Binder design against a viral head-tail joining protein

The target was a head-tail joining protein from a viral metagenome.

Target sequence: MSEPAVLELELPLERFNMVAAGLQFVIGRPDTEEWLYLLWDKHFDEVLCRCGDMTARVKCVRVFYDDHIKLNKWRIELGKVIATENWGEANPVDIILESTVLG

Starting binder sequence: GEESEEERRRRRRRRKRRKFERLALRVLLAANGSPAGIAQLSNEEKISIIAEALGVPYEAVKNFFYYSDVVLDDFEFDEEFLAKFGLV

In silico complex, binder last:
């Protein structure tokens, strides 16, 4: 009760930026023995996402297994962003929005 | 080399996902001013703001955000909607 239970995840830059911006509602993970061991019957209060020196700590709404989809059956549902480190308005999210007009 | 049809479909769907995510971010920034402001909204509030601004069903936006990472073979966001906003 003195400390929150935290799930730690490393993310590539694009996904990290979406988490930190509050637009990543679910992180999916594959149905492997590693993820089963980490997630099965576990409770998490928060998810700590990392990308390099940046961190984003978000509320963990729930972790569940979805057998109706083909990939990433472990679903980690994210809530509100609690805090970020080394991320902000100078972060390349705005640059990505302007420079990633794709054909 | 030889890229399978499945690989081409996945790549196209990833592009559509990114385009819609960017549109949604622009909508939320216009309504809330900054990434920090957006991060304080609940997921339901974000869905409502996006759906209202774009004139699309709440459930369509919800389904996109809950399943966009997996679904590009099995769950499709409405192609007509995506074309309307230049996302295809």
């Amino acid at each position: 009760m003195s400390e929150p239970a935290v799930l730690e995840l490393e993310l590539p830059l694009e996904r990290f930026n979406m988490v930190a911006a509050g637009l990543q509602f679910v992180i999916g993970r594959p149905d492997t023995e590693e993820w089963l061991y980490l997630l099965w019957d576990k409770h998490f209060d928060e998810v700590l996402c990392r990308c390099g020196d940046m961190t984003a700590r978000v509320k963990c709404v729930r972790v569940f297994y979805d057998d109706h989809i083909k990939l990433n059956k472990w679903r980690i549902e994210l809530g509100k962003v609690i805090a970020t480190e080394n991320w902000g308005e100078a972060n390349p999210v705005d640059i990505i929005l302007e420079s990633t007009v794709l054909g | 080399g030889e890229e399978s049809e499945e690989e081409r479909r996945r790549r196209r769907r990833r592009r559509k996902r990114r385009k819609f995510e960017r549109l949604a971010l622009r909508v939320l920034l216009a309504a809330n001013g900054s990434p920090a402001g957006i991060a304080q909204l609940s997921n339901e509030e974000k869905i409502s703001i996006i759906a209202e601004a774009l004139g699309v069903p709440y459930e369509a936006v919800k389904n996109f955000f809950y399943y966009s990472d997996v679904v590009l073979d099995d769950f499709e966001f409405d192609e007509e909607f995506l074309a309307k906003f230049g996302l295809v």

All structures and effects on binding described here were computed, not measured in an experiment.

The first mutant, with binder swaps A24S, L25R and Q40E, ranked worse than the starting design, which remained the parent sequence (the best design so far). L25, in the binder's first helix, had packed against target L23, V93 and L97. Arginine kept L23 and reached M18 but left the other two, and its charge probably suited this hydrophobic patch poorly. E40 lost the hydrogen bond from the binder's backbone to target K80, while position 24 made no lasting contact either way.

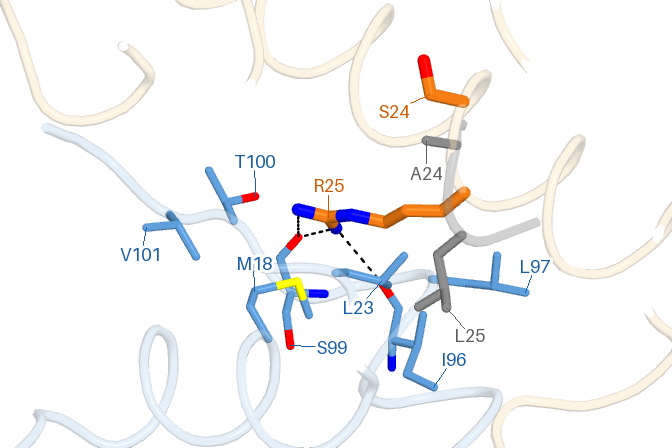
L25R and A24S near target M18, L23 and L97, with old side chains in gray, new ones in orange and target residues in blue. Only one of the repeated predictions is pictured each time, with dashes for its possible hydrogen bonds; the discussion ignores those that don't recur across predictions.

S4T with D74S was predicted to be tolerated, and the parent sequence was unchanged. Position 4 lay outside the interface. The binder's loop residue D74 had packed and formed a salt bridge with target K70, and serine did neither, which suggests that this charge pair was dispensable.

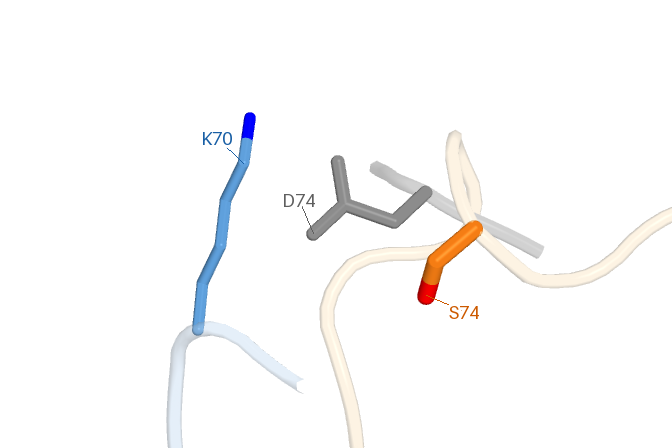
D74S beside target K70.

I38L and Q40M, both in the binder's second helix, left the ranking about the same and were not kept. Leucine, like isoleucine, only grazed target A21. M40 gave up the backbone hydrogen bond to target K80, so that bond appeared to matter little.

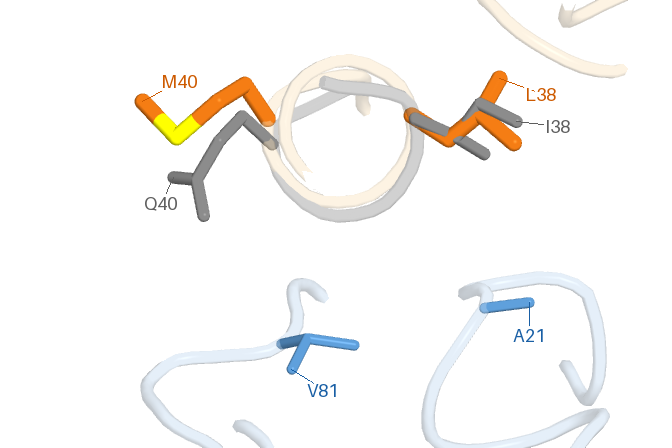
Q40M and I38L with target A21 and V81.

The predicted effect of F65Y and Y66M, in the binder's fourth helix, was strongly negative. F65 had packed on target L23 and F25, and tyrosine kept only F25. Y66 had lain against target F25, V26 and E77, hydrogen bonding to E77 and, through its own backbone, to R75. Methionine gained target F64 but lost F25 and the E77 hydrogen bond, having neither a ring nor a hydroxyl. Either swap could have contributed.

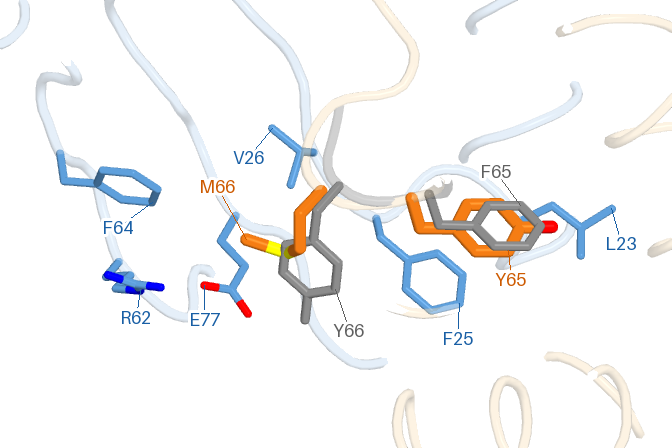
Y66M and F65Y among target L23, F25, V26, F64 and E77.

A mutant combining S34P, A39E and Y66R ranked far worse. R66 formed a salt bridge with target E77, but it left F25 and brought its positive charge close to target R62. The new charge pair apparently could not replace the ring's packing. E39 rested on target V81 as alanine had, and position 34 stayed clear of the target.

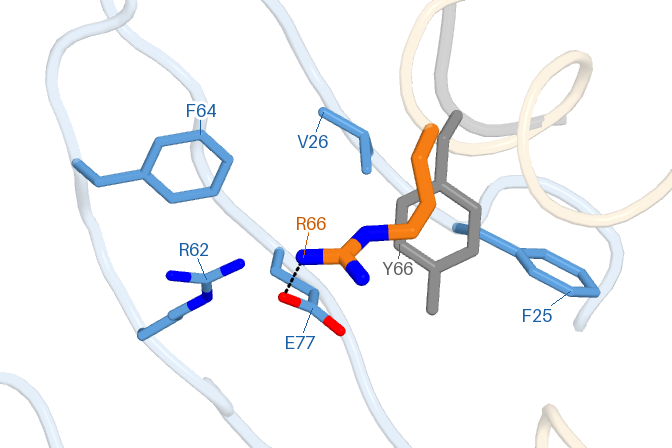
Y66R with target F25, V26, R62 and E77.

R15A, A39M and Y66L together were predicted to be highly damaging. Binder position 15 had no stable contact, and M39 still packed on target V81. L66 retained only the backbone hydrogen bond to target R75, losing the side-chain contacts with F25, V26 and E77. Hydrophobicity alone did not seem sufficient at this position.

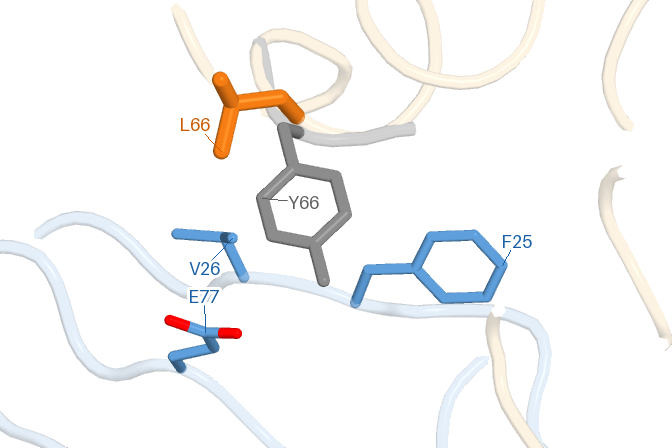
Y66L with target F25, V26 and E77.

With A24V, I47W and Y66R, the binder ranked far below the parent sequence. V24 just brushed target L23, and W47, in the third helix, packed on target F25 as isoleucine had. R66 again paired with target E77 near the like charge of R62, this time losing V26 and the R75 hydrogen bond as well as F25. The missing tyrosine was the likeliest cause.

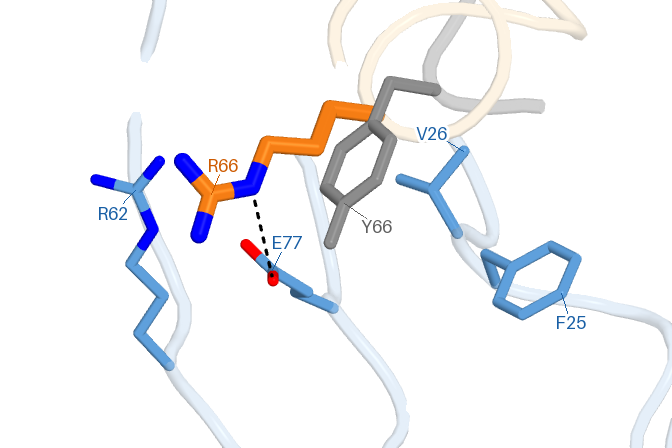
Y66R among target F25, V26, R62 and E77.

L29R, A39L and F65Q had a strongly negative predicted effect. Position 29 exchanged a faint contact with target L97 for faint ones with N91 and D94, and L39 stayed on target V81. Q65 kept target F25 but lost L23, as tyrosine had, suggesting that a polar side chain bridged these hydrophobic residues less well than phenylalanine.

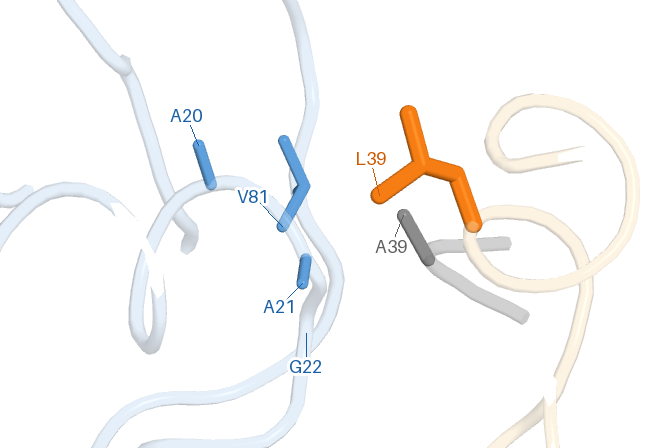
A39L near target A20, A21, G22 and V81.

The mutant carrying S42D and Y67E also ranked much worse. Binder position 42 hardly touched target K80 in either form. Y67, in the fourth helix, had packed on target I69 and hydrogen bonded to D66, whereas glutamate did neither and merely grazed R75. An acid was probably a poor match for a site made of a hydrophobic residue and another acid.

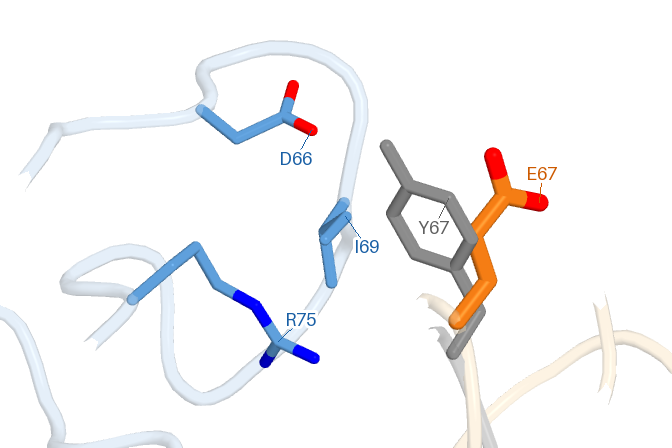
Y67E with target D66, I69 and R75.

A31E with D73Q was predicted to be advantageous, and this mutant became the parent sequence. Neither position, one in the binder's first helix and one in a loop, held a steady contact with the target before or after. The contacts therefore did not explain the gain.

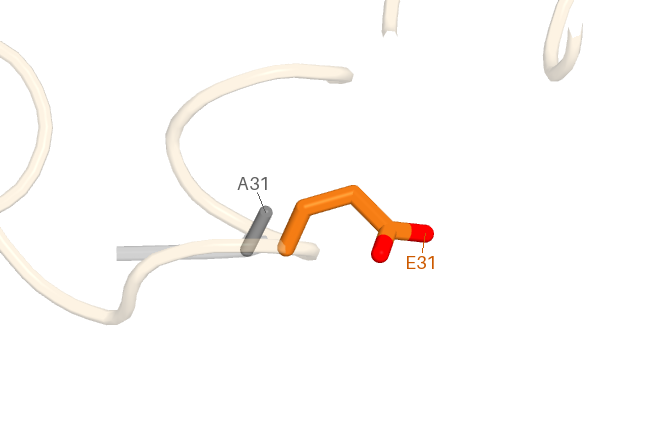
A31E, with no target residue close enough to be drawn.

R22L, N43Y and L87N ranked far worse, and the complex could not be modelled with confidence. In the parent sequence, binder R22 had packed on target L97 and T100, while N43 had packed on target F25 and hydrogen bonded to the backbone of L78. Binder L87 had no lasting contact. A bulky tyrosine may not have fitted in place of N43, but there was no reliable structure to check this against.

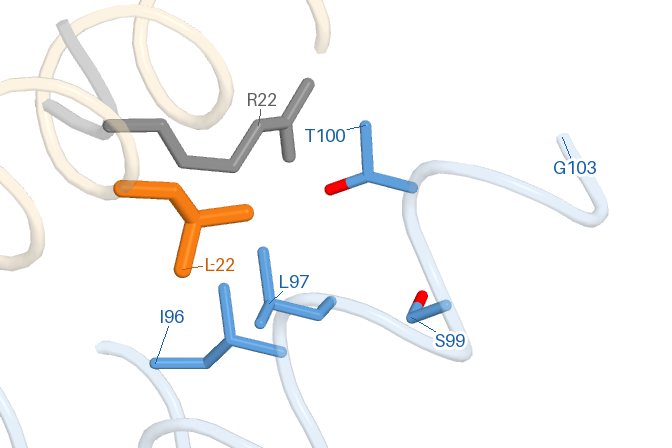
R22L near target I96, L97, S99 and T100.

The swaps R22K, L41F and K46R were predicted to be very damaging, although two of them conserved charge. K22 moved from target L97 and T100 to I96 and hydrogen bonded to S99. R46 kept the lysine's packing on target F25 and its hydrogen bond to the G22 backbone, and F41 only skimmed K80. Leaving L97 and T100 may have cost something, but the contacts did not account for so large a drop.

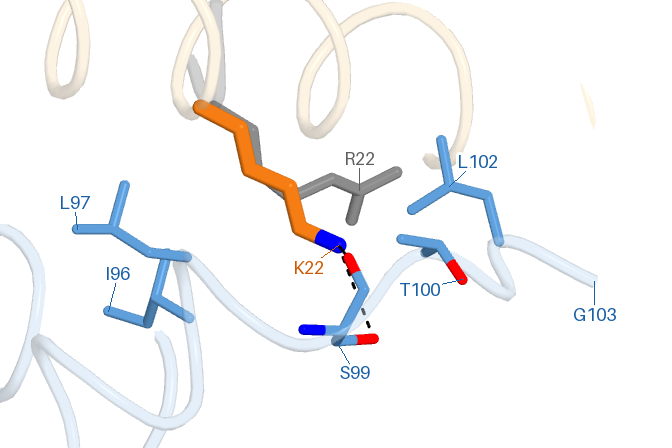
R22K with target I96, L97, S99 and T100.

For R18Q, L28S and D69E, the predicted effect was negative, and the binder shifted on the target. Q18 lost a marginal contact with target E14, and the small, polar S28 no longer packed on target L23. The loop residue D69 had made a hydrogen bond to target N72 and a salt bridge with R75. The longer glutamate made neither and only brushed Q24 and V26, so side-chain length may have mattered as well as charge.

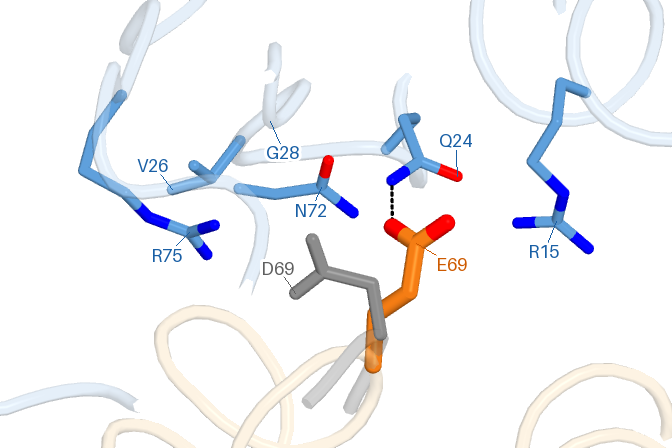
D69E with target Q24, V26, N72 and R75.

Q40F, L41Q and L87F ranked worse than the parent sequence. F40 lost the backbone hydrogen bond to target K80, Q41 lost a slight contact with the same residue, and F87 made no stable contact. Since the hydrogen bond had been lost earlier without penalty, these changes offered no clear explanation.

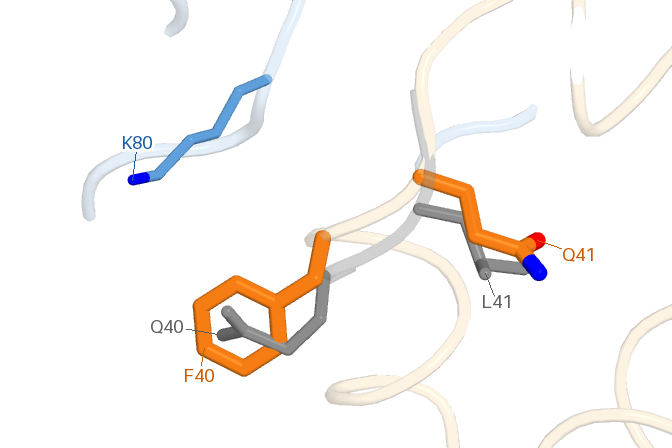
Q40F and L41Q beside target K80.

A large predicted loss followed R22M, L25A and F65K. M22 kept target L97 but not T100. L25 had packed on target L23, V93 and I96, and the short alanine reached only L23. K65 stayed on target F25 but traded packing on L23 for a hydrogen bond to its backbone. The thinner hydrophobic contact probably outweighed the new packing of binder R18, I38 and A39 elsewhere.

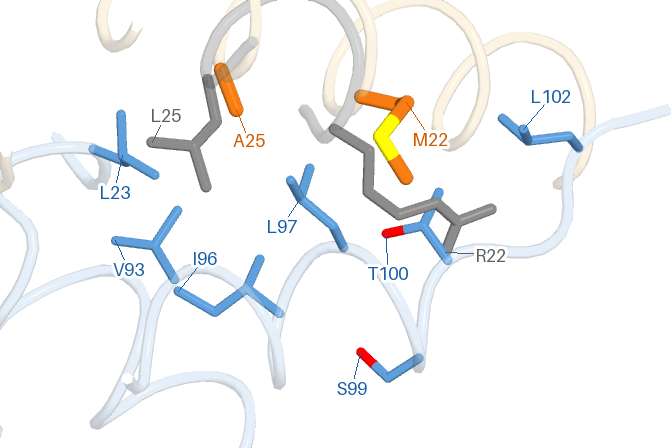
R22M and L25A near target L23, V93, I96, L97 and T100.

The mutant with K19E, P35I and S68A ranked better and replaced the parent sequence. Binder positions 19 and 68 made no steady contact before or after. P35, in the second helix, had only grazed target N91, whereas isoleucine packed against target A21 and W87. This added hydrophobic contact was the most plausible source of the gain, although the swap was not tested alone and binder L25 lost its contact with target V93.

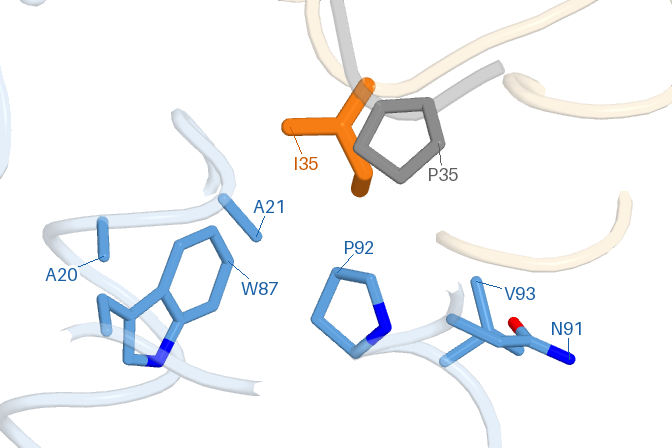
P35I among target A21, W87, N91 and P92.

L25Y with Y66L was predicted to be severely damaging, and the binder's position shifted. The larger Y25 kept target L23 and exchanged I96 for M18 and L97. L66 packed on target F25 and E77 this time, but lost V26 and the hydrogen bonds to E77 and R75. As with every other replacement of Y66, ring packing and a hydroxyl bond to E77 were no longer available, which probably contributed.

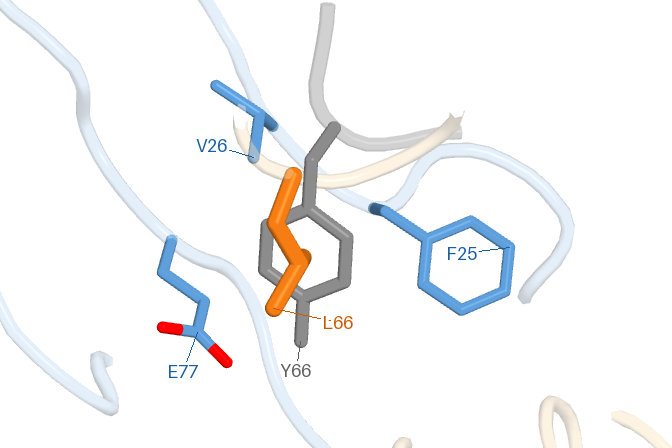
Y66L beside target F25, V26 and E77.

The best design overall carried K19E, A31E, P35I, S68A and D73Q. It ranked better than the starting design, and its interface was predicted with confidence.

Final binder sequence: GEESEEERRRRRRRRKRREFERLALRVLLAENGSIAGIAQLSNEEKISIIAEALGVPYEAVKNFFYYADVVLQDFEFDEEFLAKFGLV

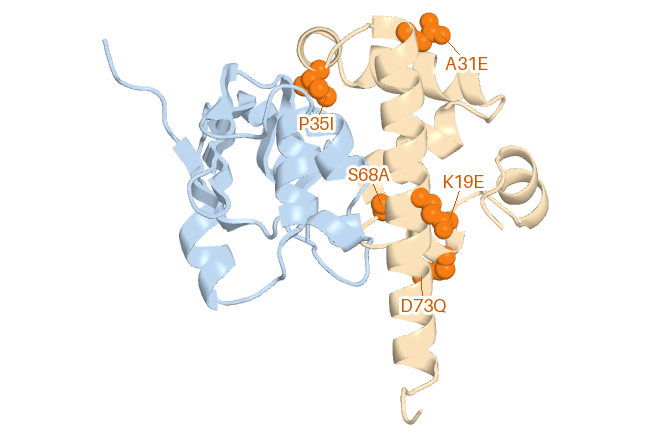
The final complex, with the target in pale blue, the binder in pale orange and side chains that differ from the start as orange spheres.

The predictions favored a binder that covers target L23 and F25 with hydrophobic side chains: leucine at 25 and 28, isoleucine at 47 and phenylalanine at 65. They most consistently favored tyrosine at 66, with its ring on target F25 and V26 and a hydrogen bond to E77. Around this core, the best design kept Y67 on target I69, R22 on L97, a short acid at 69 for N72 and R75, and N43 and K46 bonding to the target's backbone. It also added a branched hydrophobic residue at 35 against target A21 and W87.

The predictions disfavored replacing Y66 with methionine, leucine or arginine, putting polar or charged groups at 65, placing an acid at 67, and changing R22 or L25. The salt bridge from binder D74 and the backbone bond from Q40 appeared optional. Because every mutant combined swaps, these preferences are inferences, firmest where several mutants agreed.